Q: The target is transcription factor E from Methanocaldococcus jannaschii: MLNDPLVQEVLFNIFEGDEKGFEVIDVLLEKGETTEEEIAKELGVKLNVVRKLLYKLYDARLVDYKRWKDEDTNWYSYTWLPTLEKLPYVVKKKINELIKDLEKKLEFEKNNMFFFCPNCNVRFTFEEAMDYGFSCPGCGNMLQEFDNSELIKDLEEQIKFLKEELKNNPFLK

The starting binder is a nanobody: EVQLVESGGGLVQPGGSLTLSCAASGFTFSKARMAWYRQAPGKKRELVAGIFALGLAQYMDSVKGRFTISRDNAKNSVYLQMNSLRAEDTAVYYCARDDIFKKPNGYRWHWGQGTLVTVSS

Folding the sequences together gives this model.
Amino acid sequence: MLNDPLVQEVLFNIFEGDEKGFEVIDVLLEKGETTEEEIAKELGVKLNVVRKLLYKLYDARLVDYKRWKDEDTNWYSYTWLPTLEKLPYVVKKKINELIKDLEKKLEFEKNNMFFFCPNCNVRFTFEEAMDYGFSCPGCGNMLQEFDNSELIKDLEEQIKFLKEELKNNPFLK
Amino acid sequence: EVQLVESGGGLVQPGGSLTLSCAASGFTFSKARMAWYRQAPGKKRELVAGIFALGLAQYMDSVKGRFTISRDNAKNSVYLQMNSLRAEDTAVYYCARDDIFKKPNGYRWHWGQGTLVTVSS
Repeated sequence: MLNDPLVQEVLFNIFEGDEKGFEVIDVLLEKGETTEEEIAKELGVKLNVVRKLLYKLYDARLVDYKRWKDEDTNWYSYTWLPTLEKLPYVVKKKINELIKDLEKKLEFEKNNMFFFCPNCNVRFTFEEAMDYGFSCPGCGNMLQEFDNSELIKDLEEQIKFLKEELKNNPFLK
Repeated sequence: EVQLVESGGGLVQPGGSLTLSCAASGFTFSKARMAWYRQAPGKKRELVAGIFALGLAQYMDSVKGRFTISRDNAKNSVYLQMNSLRAEDTAVYYCARDDIFKKPNGYRWHWGQGTLVTVSS
């Protein structure tokens, strides 16, 4: 499951690009239930780094926590445990959200005409370009018609790829 | 400013091999999905291969098994190894940044200038 490349890409996105998230998962799988302090010690990183990654995992429903009172200190302690049996569901949900976002991009591209300034590298809808009199508000150069047909095709191919992964990937069934 | 510079194109015989390279700058390369596109004369540009941040690859059906996309995040570079080349692979090949995990509003594809691949006997 964790060796599946698509699962890894989705987890990387959940971690917002912080590869330490994979190491946090590894510690949780090795130890089962443990504290954020133990994870930070094991990985040799600051506690707040571990805490942020645990919160991202918790928001994604891939970990849970328990609170209990330490009999010796009378302070509350927190332990974290993996709930990775939910991982296929979480990955499918994220892929569906990505498909929805790409479909929204595709709809926007199909339902608009665009103009752009090659000098400022900024694109405008037809309505925006009309409001500026077809002159770039940044540099004054005349706006050029923007052919978005390649972008539309690219969006369609990406949506197709992700839908085929949902249908055919054994870790998502 | 995003810059994508393709290289490695040329003339090759059918059945031959080429490696395309793309040097990237101006963005966080290690978090971006990258892609190769191609445009044959008289045709629209099409996705050839894509690669996610950690190396998950996507290929169009006609190149599966013949082409391999790869990336080197330390060098901010993406590569396309093309084997068993056919005349139909003749096209200008473009490197592109394509971050499909970004929110949809305001997003743009960034393209290189392209490198010509000609497969001819």

How does it sit on the target?

A: Its CDR2 loop lies against target Glu9, Phe12 and Phe161, with several backbone hydrogen bonds to Glu9. CDR3 meets the helix bearing target Leu98, Leu102 and Lys105, while the framework touches target Glu150 and Asp154. Numbering is sequential along each chain, not an antibody scheme. All structures and mutation effects here are computed predictions, not measurements.

Q: What does the first trial give, with tryptophan in place of the binder's Phe52?

A: A predicted gain in binding, so this becomes the parent sequence, the base for further mutations. In CDR2, phenylalanine rests against target Glu9 and Phe161. Tryptophan keeps Glu9, trades Phe161 for Leu6 and Leu162, and hydrogen-bonds to Gln158. Its larger ring, with an NH donor, probably suits this partly hydrophobic, partly polar site.

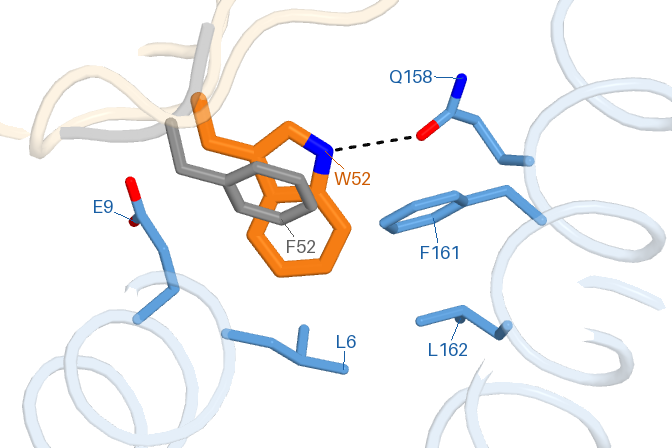
Tryptophan in place of Phe52, with the old side chain gray, the new one orange, and target Leu6, Glu9, Gln158, Phe161 and Leu162 blue. Dashes in these pictures mark polar contacts in a single prediction; the description keeps to bonds found in a majority of the models.

Q: What about arginine in place of Lys102, in CDR3?

A: Predicted binding is about the same, and the parent sequence stays. Lysine's backbone bonds to target Lys105. Arginine makes no lasting contact, but the backbone of binder Lys103 takes up that bond, which may even things out.

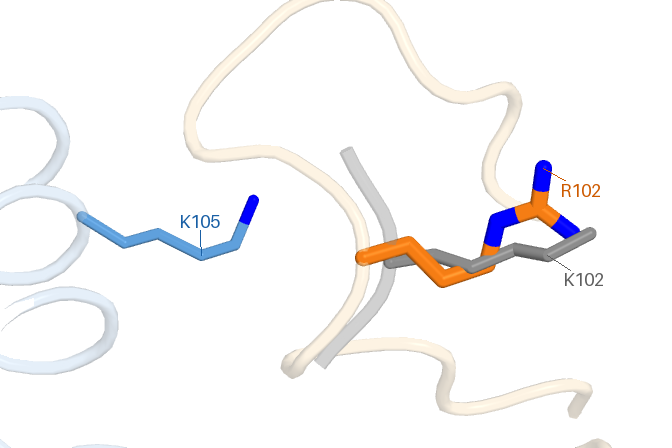
Arginine in place of Lys102, with target Lys105.

Q: And arginine in place of the binder's Trp52, valine in place of Leu54, methionine in place of Gln58 and tryptophan in place of Tyr107?

A: A large predicted loss. No reliable pose emerges, so the new contacts are unknown. In the parent sequence, Leu54 nestles among target Gln8, Glu9, Phe12 and Phe22. Changing it along with Trp52 may undo CDR2's hold, though no single mutation can be blamed.

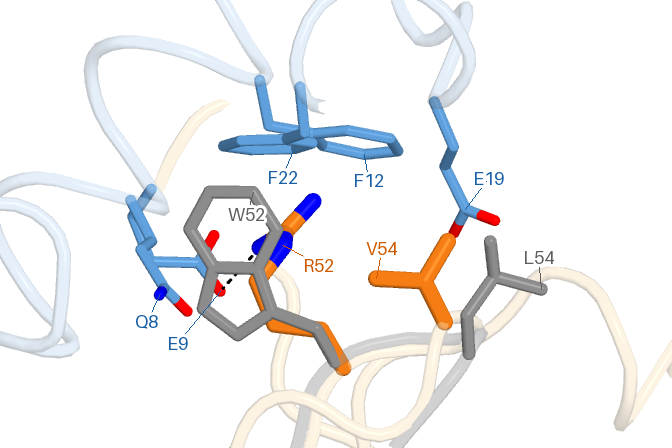
Arginine in place of Trp52 and valine in place of Leu54, with the old binder overlaid on the new pose, beside target Glu9, Phe12 and Phe22.

Q: How does the binder fare with tyrosine in place of Arg33, phenylalanine in place of Trp52, leucine in place of Gln58 and arginine in place of Lys102?

A: This set is expected to hurt binding. In CDR1, Arg33's salt bridge to target Asp154 becomes a hydrogen bond from tyrosine. Binder positions 52 and 58 still touch target Gln158 but no longer bond to it, and binder Gly55 and Leu56 lose their backbone bonds to target Glu9. Any of these losses could contribute.

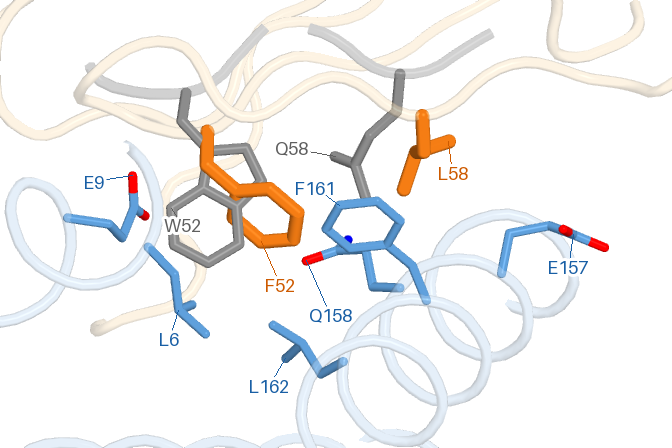
Phenylalanine in place of Trp52 and leucine in place of Gln58, near target Glu9, Gln158 and Phe161.

Q: What happens with phenylalanine in place of Ala53, in CDR2?

A: Essentially no change is predicted, so it is not kept. Both residues touch target Phe12, and phenylalanine adds a backbone bond to Glu9, while binder Lys44 loses its salt bridge to target Asp147. There seems to be room for a ring, but little reward.

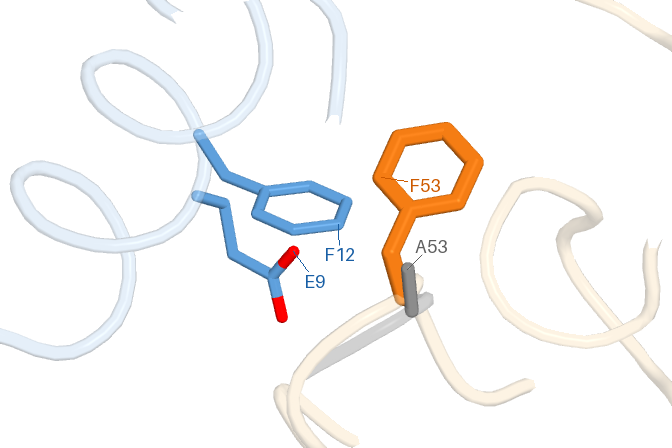
Phenylalanine in place of Ala53, with target Glu9 and Phe12.

Q: Suppose the binder has histidine in place of Gln58, glycine in place of Lys102, glutamate in place of Gly106 and isoleucine in place of Trp109?

A: Predicted binding stays level, and the parent sequence stands. Histidine keeps the hydrogen bond to target Gln158 and adds one to Asp154, but leaves Phe161. The glycine and glutamate only graze target Lys105, and isoleucine holds target Phe146 while giving up Leu151. Gains and losses may cancel.

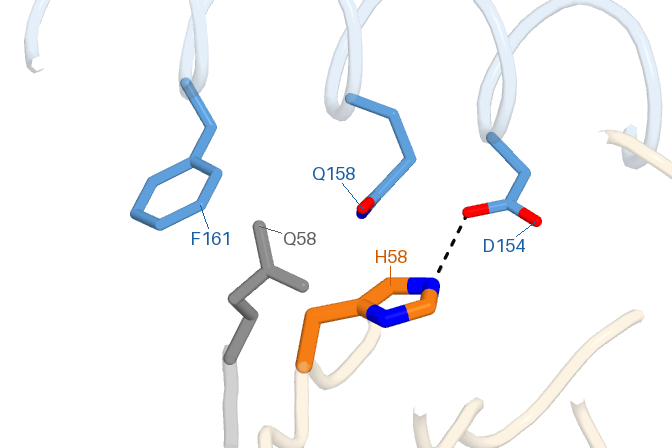
Histidine in place of Gln58, with target Asp154, Gln158 and Phe161.

Q: What of the trial with phenylalanine in place of the binder's Trp52, leucine in place of Gln58, valine in place of Ile100 and phenylalanine in place of Trp109?

A: It is predicted to impair binding slightly. Binder Phe52 retains only target Glu9, and Leu58 only target Phe161. In CDR3, Ile100 lies against target Leu102, Leu155 and Gln158, whereas valine here merely brushes the surface. Packing thins at all four positions, so the cost cannot be pinned on one.

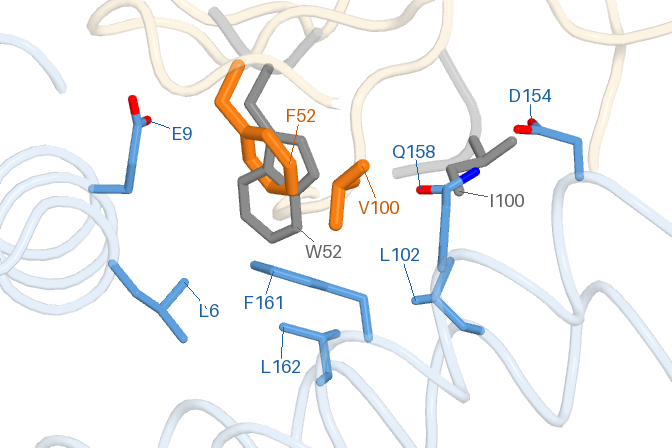
Phenylalanine in place of Trp52 and valine in place of Ile100, near target Glu9, Leu102 and Gln158.

Q: And phenylalanine in place of the binder's Lys31, valine in place of Ile100, serine in place of Phe101 and phenylalanine in place of Tyr107?

A: That is a predicted loss. In CDR1, Phe31 adds contact with target Asn13 and Glu16. However, binder positions 100 and 101 let go of target Leu98, Leu102 and Leu155, and position 107 moves from target Leu151 to Lys105 and Glu109. Uncovering those hydrophobic leucines is a plausible cause.

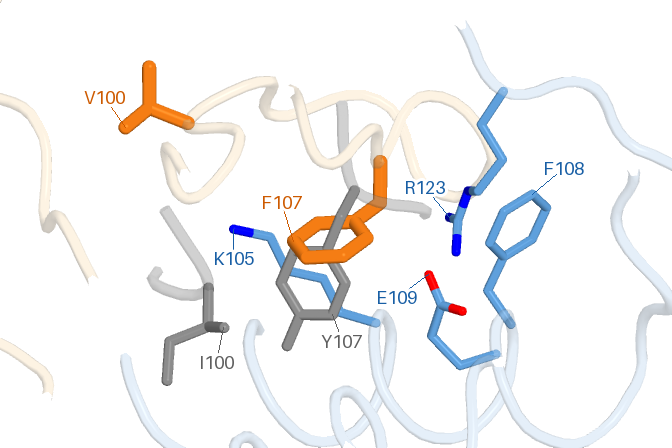
Phenylalanine in place of Tyr107 and valine in place of Ile100, with the old binder overlaid on the new pose, beside target Lys105, Phe108, Glu109 and Arg123.

Q: How about lysine in place of the binder's Arg33, histidine in place of Trp52, lysine in place of Ala53 and phenylalanine in place of Asn105?

A: Together they are expected to hurt badly. They replace residues that meet target Asp154, Leu6, Leu162 and Phe12, but the new placement is too uncertain for contacts to explain the result.

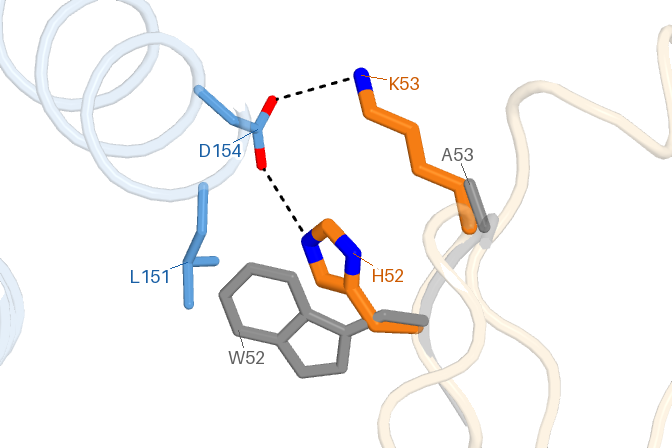
Histidine in place of Trp52 and lysine in place of Ala53, with the old binder overlaid on the new pose, beside target Leu151 and Asp154.

Q: What does tyrosine in place of Asp98 do, in CDR3?

A: It is predicted to impair binding severely. The aspartate sits near target Asp154, where like charges should repel, yet tyrosine leaves no dependable pose. Perhaps a rigid, bulky ring does not fit there.

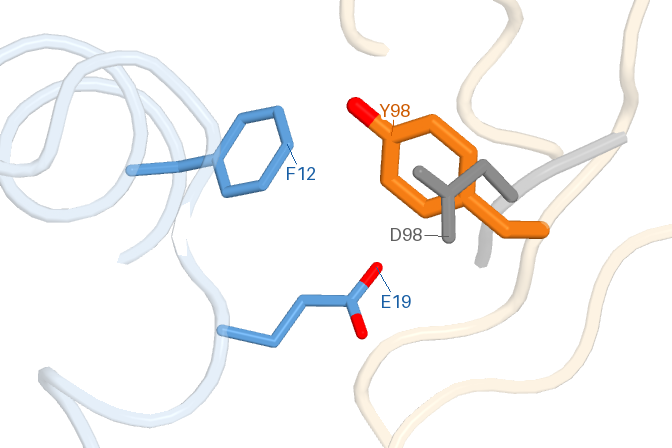
Tyrosine in place of Asp98, with the old binder overlaid on the new pose, beside target Phe12 and Glu19.

Q: And arginine in place of that same Asp98?

A: The prediction hardly moves, so aspartate stays. Arginine forms a salt bridge with target Asp154 and touches Gln158, but binder Arg33 loses its own bridge to Asp154. One arginine apparently just takes over from the other.

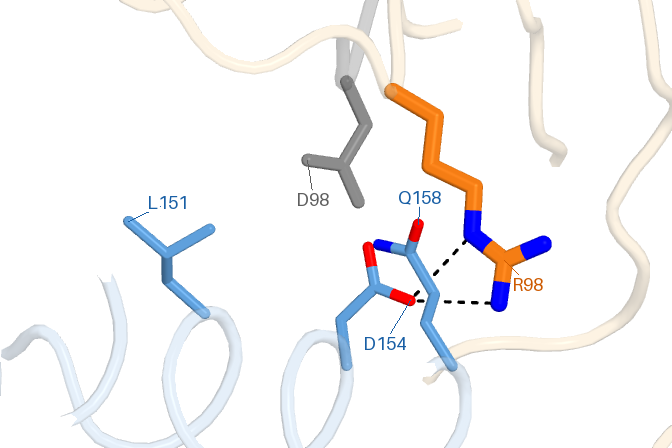
Arginine in place of Asp98, with target Leu151, Asp154 and Gln158.

Q: What comes of valine in place of Gln58, in CDR2?

A: A predicted loss. Valine still touches target Gln158 and Phe161, without the hydrogen bond, and binder Ile100 loses its hold on target Leu102 and Lys105. A short side chain that branches next to the backbone may seat the binder less well.

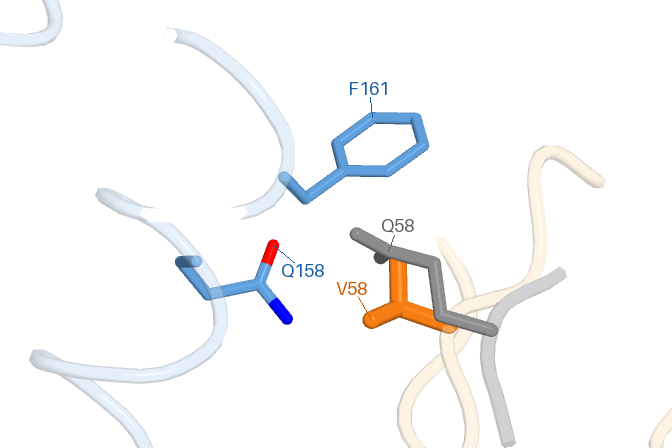
Valine in place of Gln58, with target Gln158 and Phe161.

Q: What about proline in place of the binder's Ala53, leucine in place of Gln58, valine in place of Ile100 and tyrosine in place of Arg108?

A: This set is predicted to improve binding, and all four mutations enter the parent sequence. Proline stays on target Phe12, leucine lies against Gln158 and Phe161 without a hydrogen bond, and valine keeps Leu102 and the backbone bond to Lys105. Binder position 108 has no stable contact before or after. Proline might stiffen CDR2, but the contacts offer no clear explanation, and no mutation is isolated.

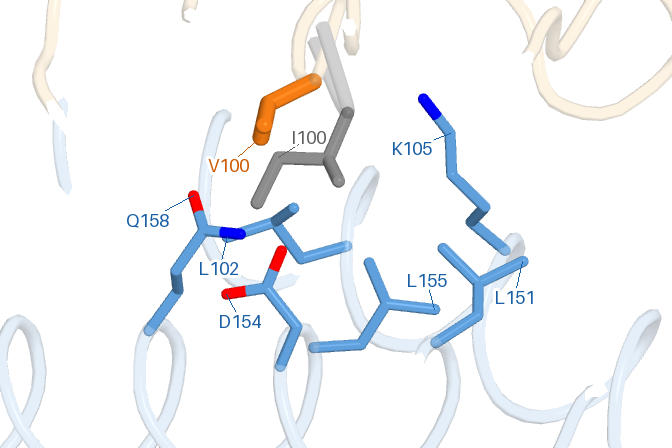
Valine in place of Ile100, near target Leu102, Lys105, Leu155 and Gln158.

Q: How does tyrosine in place of Gly106 fare, in CDR3?

A: It is expected to be neutral and is not carried forward. Neither residue engages the target consistently. Elsewhere, binder Trp52 gains a hydrogen bond to target Gln158, while binder Tyr107 loses its packing against target Lys105 and Leu151.

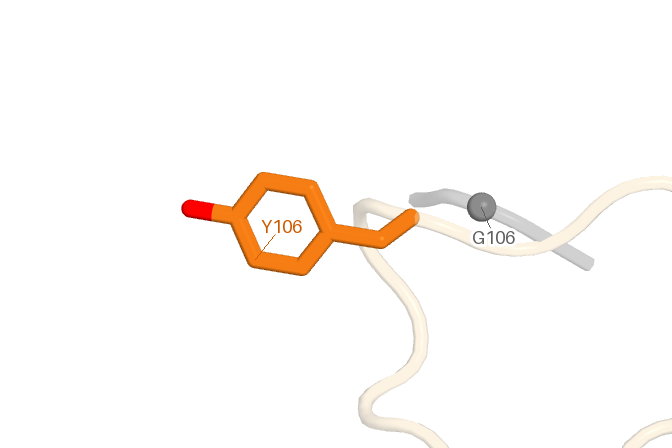
Tyrosine in place of Gly106, with no target residue near enough to draw.

Q: And isoleucine in place of Trp109, also in CDR3?

A: A slight predicted gain, which joins the parent sequence. Both side chains touch target Leu151. The backbones of binder Lys103 and Gly106 now bond to target Lys105, and that of binder Tyr107 to target Glu109. The smaller residue may let this version of the loop settle closer, although the earlier set containing it shows no net gain.

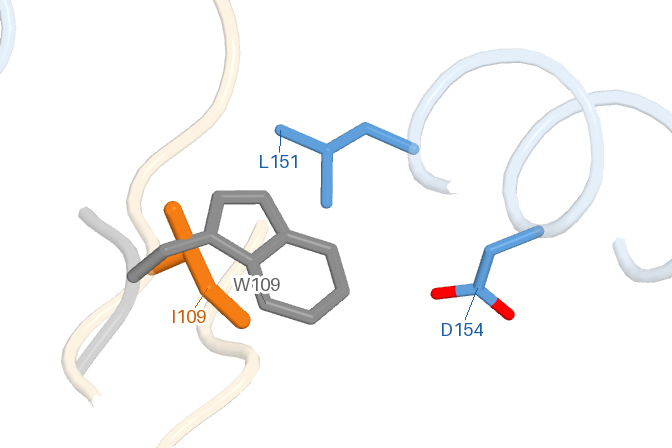
Isoleucine in place of Trp109, with target Leu151 and Asp154.

Q: What does serine in place of the binder's Trp52 give?

A: A large predicted loss. Tryptophan presses against target Glu9 and Leu162, whereas serine scarcely reaches Leu98 and Gln158, and the binder shifts its pose. This suggests that the big ring anchors the arrangement.

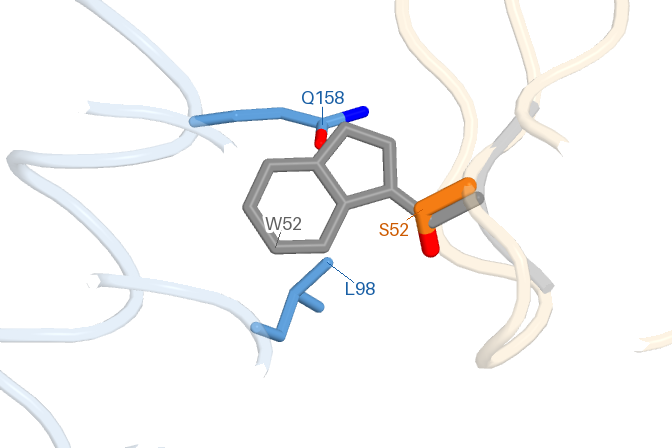
Serine in place of Trp52, with the old binder overlaid on the new pose, beside target Leu98 and Gln158.

Q: And serine in place of the binder's Lys31, asparagine in place of Pro53, arginine in place of Leu54 and leucine in place of Pro104?

A: These are expected to hurt, so the parent sequence stays. Arginine keeps Leu54's contacts and adds a salt bridge to target Glu19, and asparagine stays on Phe12. But serine loses target Gly17, and backbone bonds from binder positions 103, 104 and 106 to target Lys105 disappear. Removing two prolines may loosen the loops.

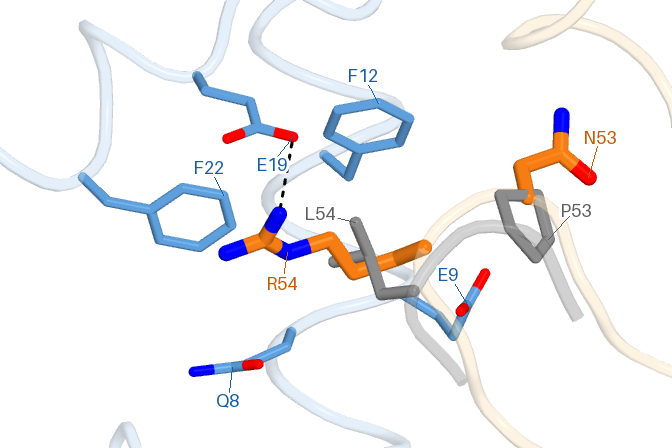
Arginine in place of Leu54 and asparagine in place of Pro53, near target Glu9, Phe12 and Glu19.

Q: Which design comes out best overall?

A: The current parent sequence: EVQLVESGGGLVQPGGSLTLSCAASGFTFSKARMAWYRQAPGKKRELVAGIWPLGLALYMDSVKGRFTISRDNAKNSVYLQMNSLRAEDTAVYYCARDDVFKKPNGYYIHWGQGTLVTVSS

It carries Trp52, Pro53, Leu58, Val100, Tyr108 and Ile109. It is predicted to bind far better than the start, with a confidently modelled interface.

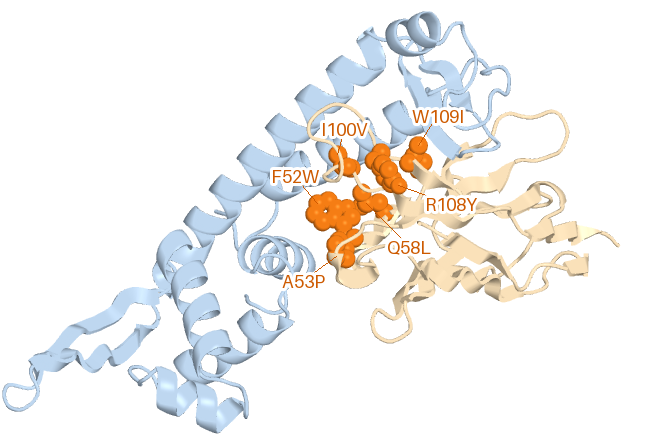
The whole final complex, with the target pale blue, the binder pale orange and the side chains that differ from the start as orange spheres.

Q: So what does this target want from a binder?

A: In CDR2, the predictions favor tryptophan at 52, against target Glu9 and Leu162. Around it, the best design has nonpolar residues at 53, 54, 56 and 58 covering target Phe12, Phe22 and Phe161, with backbone bonds to Glu9. Proline at 53 and leucine at 58 are supported only as part of a group.

In CDR3, they favor hydrophobic residues at 100 and 101 over target Leu98, Leu102 and Leu155, and a backbone able to bond to target Lys105. Isoleucine at 109 has a slight edge beside target Leu151. In CDR1, Arg33 supplies a positive partner for target Asp154.

The predictions argue against serine at binder position 52, valine at 58 and tyrosine at 98, and every set that replaces Trp52 or Leu54 fares worse. Extra bulk at 53 or 106, or a salt bridge from 98, brings no predicted gain.